The target is a type II toxin-antitoxin system RelE/ParE family toxin from Parabacteroides.

Target sequence: MNLIWHPLALDDLAQIIGYCRHNFGMQTAKRVRTKYRSDINLLKTQPYLGFVEPLLKDVGSLEYHSLIIDCTKVIYTIHPEYVYIHILWNCRRQPERLCSEIENRTFVSL

Starting minibinder sequence: MKKEIIKKRLVNKYKHIWFYYNQYQDGEKLMELFKIIQKDADKYGVDVNEILKALHEEYRYEQ

Backbone model:
Amino acid sequence: MNLIWHPLALDDLAQIIGYCRHNFGMQTAKRVRTKYRSDINLLKTQPYLGFVEPLLKDVGSLEYHSLIIDCTKVIYTIHPEYVYIHILWNCRRQPERLCSEIENRTFVSL
Amino acid sequence: MKKEIIKKRLVNKYKHIWFYYNQYQDGEKLMELFKIIQKDADKYGVDVNEILKALHEEYRYEQ
């Protein structure tokens, strides 16, 4: 099953890695990048790994799942032939803003 | 042994701790538990995805 990334979700990941590089150095950033890519790639074969995100239960007609890696929620949806990654959300941010951020991102069904 | 019986056994074996980690959104513990369930499911040729899906269905019902 393929992973399809919203372009802003790719930017979210780059920002997390960049933050780690700037504040904790290259060795930490490489470890974090490896962990995020490895854990997210599990969704190709294990799409039910993430819990159903209760903060998004009323958003549209989709069932949003959340895979937590460190302090980040990887918000995704399961489709017949692919998993769509919408946003990498910092758990320390105001949870109320998650709904509006998801709604502001244009979802493209394949 | 039928895979459906094994699936029910594995769901029952792990649901208490899975519900706990799910309720508190303990991502590290959920990932650790996933690896344990996967290893156990692999012994019987059961797809761990079906166990996780069943755990989600039971959790939704318990809400």

All structures and binding outcomes here are computed predictions, with no measurements behind them.

What happens with Q to M at position 25, in a loop of the binder? The replacement is predicted to impair binding. Q25 rests against target F51 and hydrogen-bonds to target K73, whereas methionine lies against target I68, K73 and C91 without that bond. Binder W18 and Y59 pick up F51, but apparently cannot make up for the lost polar contact. The starting design remains the baseline.

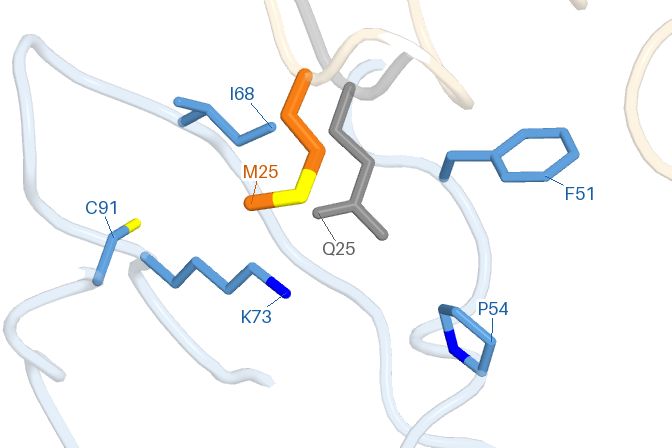
Q to M at position 25, with the old side chain in gray, the new one in orange, and target residues including F51, I68 and K73 in blue. Each close-up shows one of several predicted models, with close polar atoms joined by dashes; the text counts only contacts that most of the models share.

How about F to M at position 34 together with N to H at position 49? This candidate is predicted to destabilize the complex and is dropped. In the binder's second helix, M34 keeps target L49 but loses Q46. In the third, H49 trades a hydrogen bond to the target's T45 backbone for a backbone hydrogen bond with Q46. Binder L52 and H56 also change partners, so neither replacement can be blamed alone.

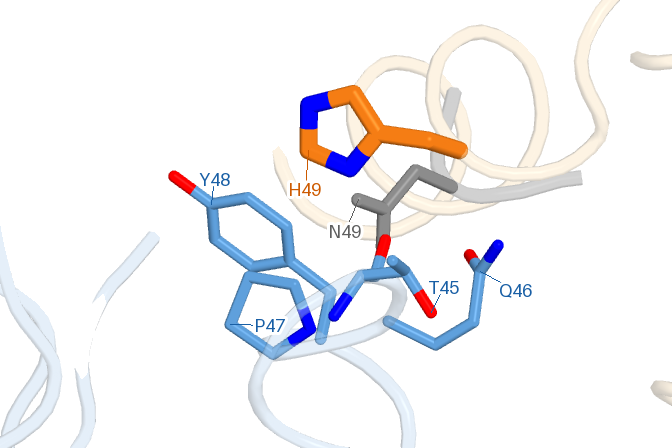
N to H at position 49, beside target T45, Q46, P47 and Y48.

What does H to T at position 56 do? It is predicted to improve binding, and becomes the baseline. Histidine, on the third helix, touches target Y48 and F51 and hydrogen-bonds to the Y48 and G50 backbone. Threonine keeps only its contact with Y48, but binder W18 and F19 now reach target F51, while Q25 moves from target F51 and K73 to I68. The smaller side chain may let the binder settle differently around F51.

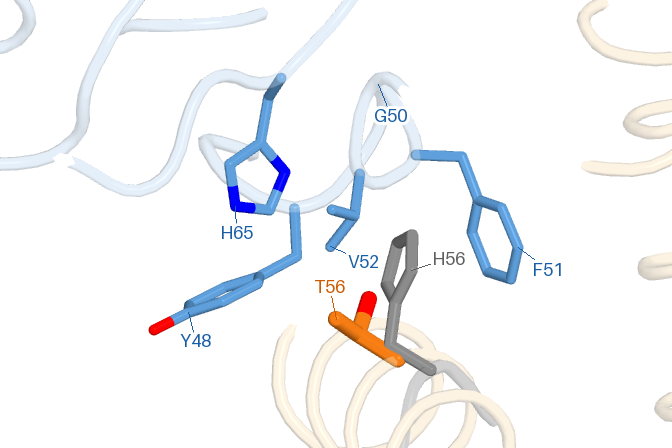
H to T at position 56, near target Y48, G50 and F51.

What comes of pairing Q to F at position 25 with F to T at position 34? The pair is predicted to impair binding severely, so the baseline stands. Binder Q25 had touched target I68, and F34 had covered target Q46 and L49. The candidate has no reliable placement on the target, leaving its new contacts unknown.

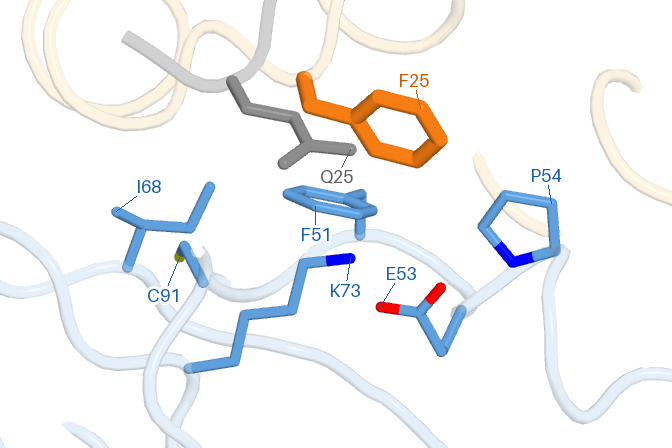
Q to F at position 25, with target F51, I68 and K73.

And Q to H at position 25 alone? This is predicted to destabilize the complex greatly, and glutamine stays. Histidine retains the contact with target I68 and adds K73, so the contacts do not explain the loss. Possibly a rigid ring suits this loop less well than a flexible amide.

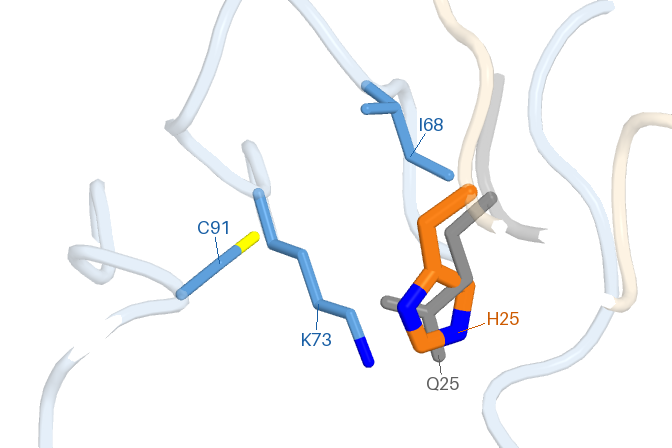
Q to H at position 25, beside target I68, K73 and C91.

How does the binder take F to I at position 34 plus Y to F at position 59? Together they are predicted to impair binding sharply, and neither is kept. In the baseline, F34 meets target Q46 and L49, while Y59, on the third helix, meets target F51. The new binding arrangement is too uncertain to show which change matters.

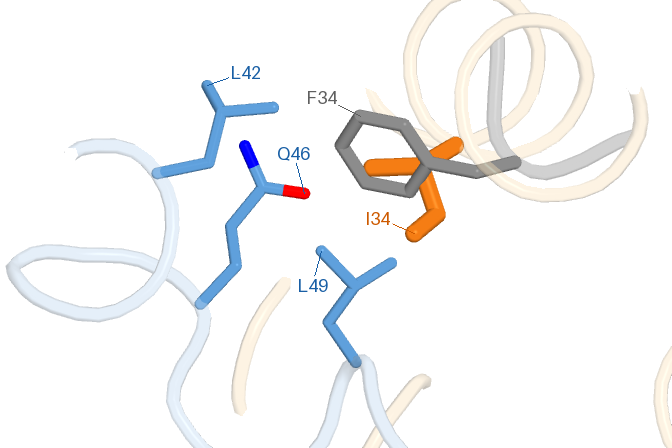
F to I at position 34, with target L42, Q46 and L49.

What if Q to M at position 25 comes with L to H at position 52? The candidate is predicted to destabilize the complex severely and is set aside. No dependable pose emerges. Baseline Q25 touches target I68, and L52, on the third helix, nestles against target Y48 and L49. A polar histidine may fit that hydrophobic spot poorly, but its effect is not isolated.

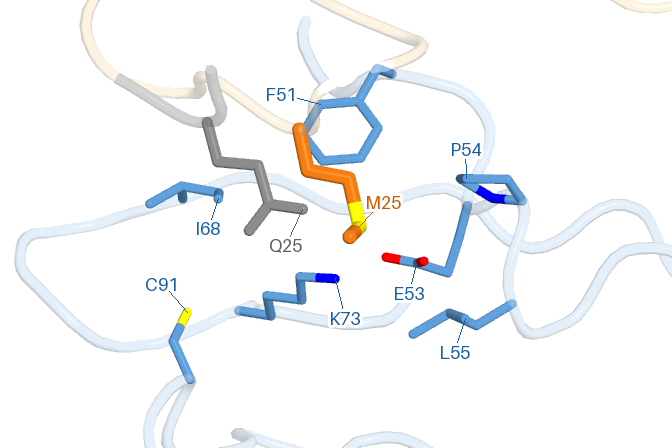
Q to M at position 25, near target F51, I68 and K73.

Does Y to R at position 59 make a difference? It is predicted to leave binding about the same, and the baseline keeps tyrosine. The ring leans on target F51, whereas arginine finds no lasting partner. That suggests this particular aromatic contact is dispensable.

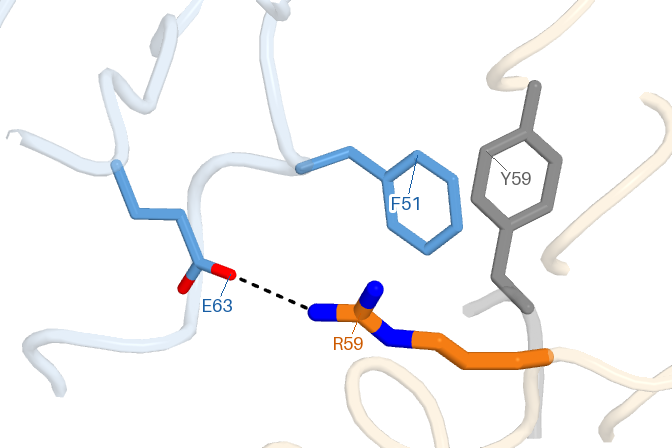
Y to R at position 59, with target F51 and E63.

What follows from T to A at position 56? Alanine is predicted to impair binding greatly, so threonine stays. The contact with target Y48 dwindles to a graze, and binder W18 and F19 lose target F51. Binder E28 also moves away from the like-charged target D70, without rescuing the candidate. With histidine and alanine both behind threonine, this site seems to prefer an intermediate size.

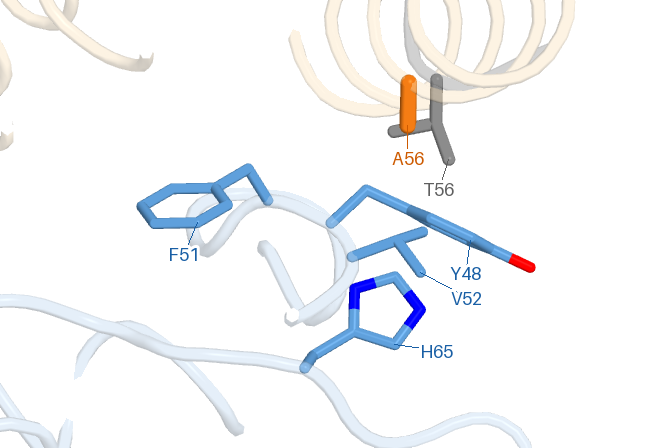
T to A at position 56, near target Y48, F51 and V52.

What about N to D at position 49 with R to K at position 60? This pair is predicted to stabilize the complex, and both enter the baseline. N49 touches target Q46 and P47, with a backbone hydrogen bond to Q46. Aspartate still touches both, and now lies against target Y48 and hydrogen-bonds to its backbone. Farther along the third helix, lysine preserves arginine's salt bridge to target E63. This candidate alone cannot divide the credit.

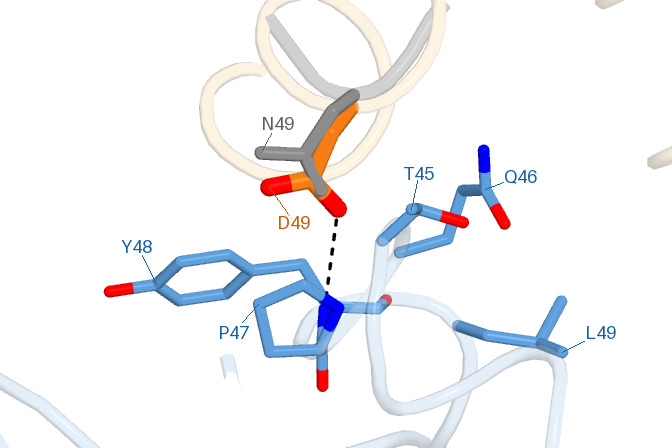
N to D at position 49, beside target Q46, P47 and Y48.

What happens on reversing part of that, with D to N at position 49? The reversal is predicted to impair binding, so D49 remains. The contact and hydrogen bond with target Y48 disappear, and binder M31 loses target L49. Since K60 is unchanged, this isolates a benefit from aspartate, plausibly because its carboxylate is a good acceptor for a backbone NH.

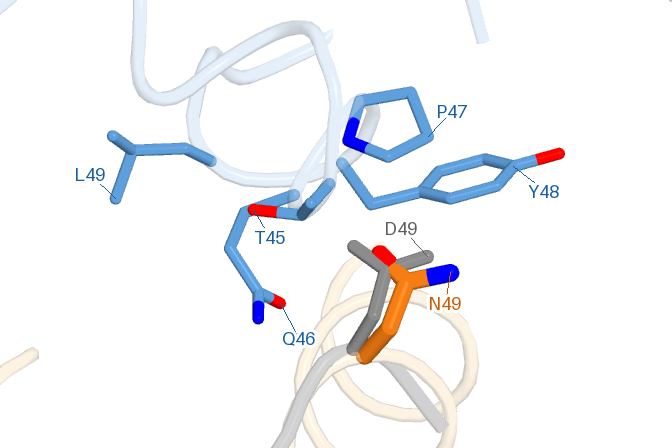
D to N at position 49, beside target Q46, P47 and Y48.

How do Q to W at position 25 and D to G at position 49 fare together? They are predicted to destabilize the complex greatly and are discarded. In this baseline, Q25 again touches target F51 and hydrogen-bonds to K73; tryptophan instead rests on target I68, K73 and C91 without the bond. Glycine only brushes target Q46, giving up P47 and Y48, and may also loosen its helix. Either replacement could be responsible.

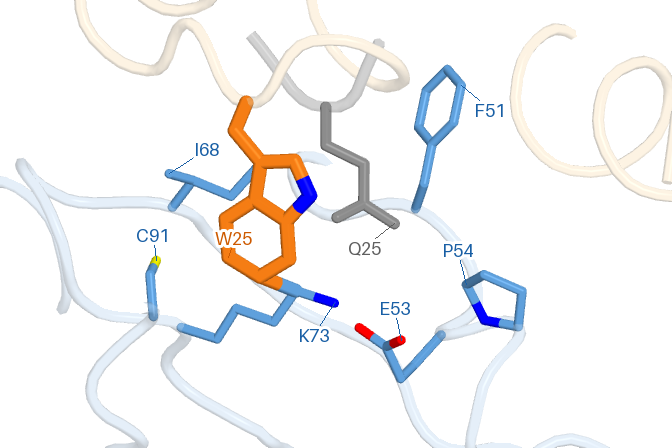
Q to W at position 25, with target F51, I68, K73 and C91.

What is the effect of V to T at position 48? The replacement is predicted to improve binding and joins the baseline. Near the start of the binder's third helix, valine sits against target Q46, which threonine hardly reaches. Meanwhile binder F34 gains target L42, and M31 loses target L49. A hydroxyl may suit this polar edge, though the contacts offer no clear explanation.

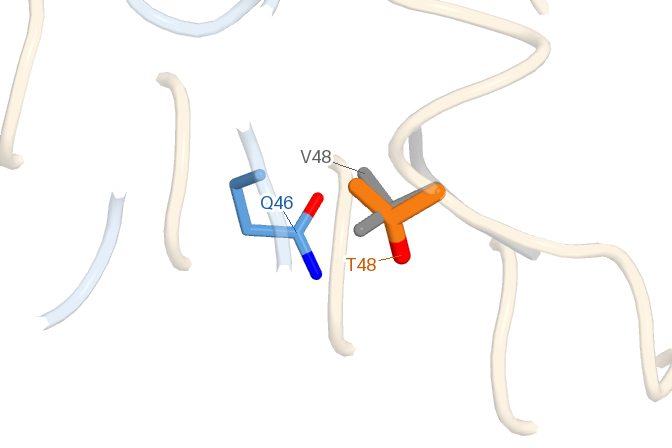
V to T at position 48, next to target Q46.

Where does G to S at position 27 lead? Serine is predicted to destabilize the complex, so glycine is retained. On the second helix, glycine just grazes target I68, while serine makes fuller contact. That does not explain the outcome, but shows that added contact need not help.

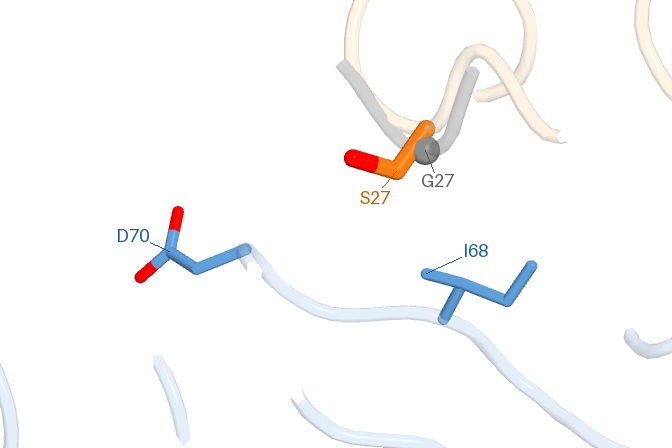
G to S at position 27, near target I68 and D70.

How does F to L at position 34 turn out? It is predicted to impair binding severely, and the baseline is unchanged. Phenylalanine spans target L42, Q46 and L49, but leucine reaches only L49. Binder M31 gains target L49 and L67 without making up the difference. Hydrophobicity alone seems insufficient here, and the ring's breadth probably matters.

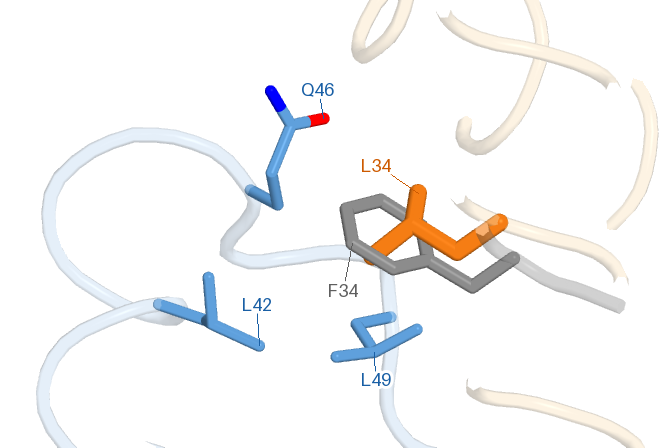
F to L at position 34, with target L42, Q46 and L49.

And F to W at position 34? Tryptophan is predicted to stabilize the complex and is carried forward. It covers target L42, Q46 and L49 as phenylalanine does, and adds a hydrogen bond to Q46. Binder D47 also bonds to Q46, while M31 and T56 gain contact with target L49 and Y48, respectively. A broad ring bearing an NH donor appears well matched to leucines bordered by a glutamine.

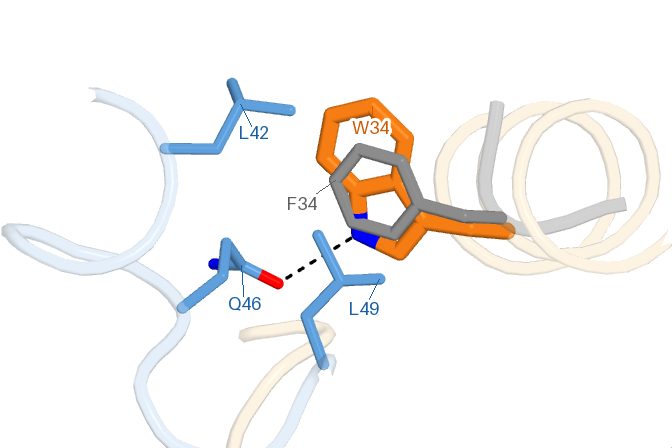
F to W at position 34, with target L42, Q46 and L49.

That candidate is the best overall, and is predicted to improve binding greatly over the start, with a confidently modelled interface. It carries W34, T48, D49, T56 and K60.

Final sequence: MKKEIIKKRLVNKYKHIWFYYNQYQDGEKLMELWKIIQKDADKYGVDTDEILKALTEEYKYEQ

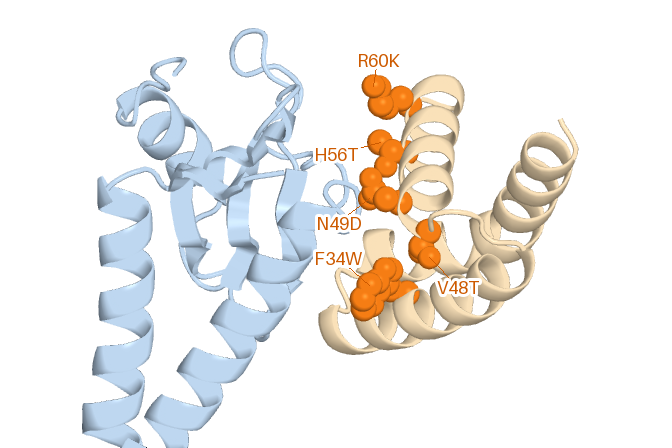
The final complex, with the target in pale blue, the binder in pale orange, and side chains that differ from the start as orange spheres.

For this target, the predictions favor a binder that covers the loop from Q46 to V52 with hydrophobic side chains and well-placed hydrogen bonds. That means a large aromatic at binder position 34, preferably tryptophan, aspartate at 49 for the target's Y48 backbone, and threonine at 48 and 56. Binder M31 and L52 supply hydrophobic contact around target L49, and F19 meets target F51. Binder E28 and K60 form salt bridges with target K35 and E63, though neither is tested alone, and position 59 tolerates arginine.

The predictions also favor keeping the binder's Q25 and G27. They argue against methionine or histidine at 25, serine at 27, leucine at 34, and alanine or histidine at 56. Other aromatics at 25, other nonaromatic residues at 34, glycine or histidine at 49, histidine at 52 and phenylalanine at 59 deserve caution, although each is tried only alongside another replacement.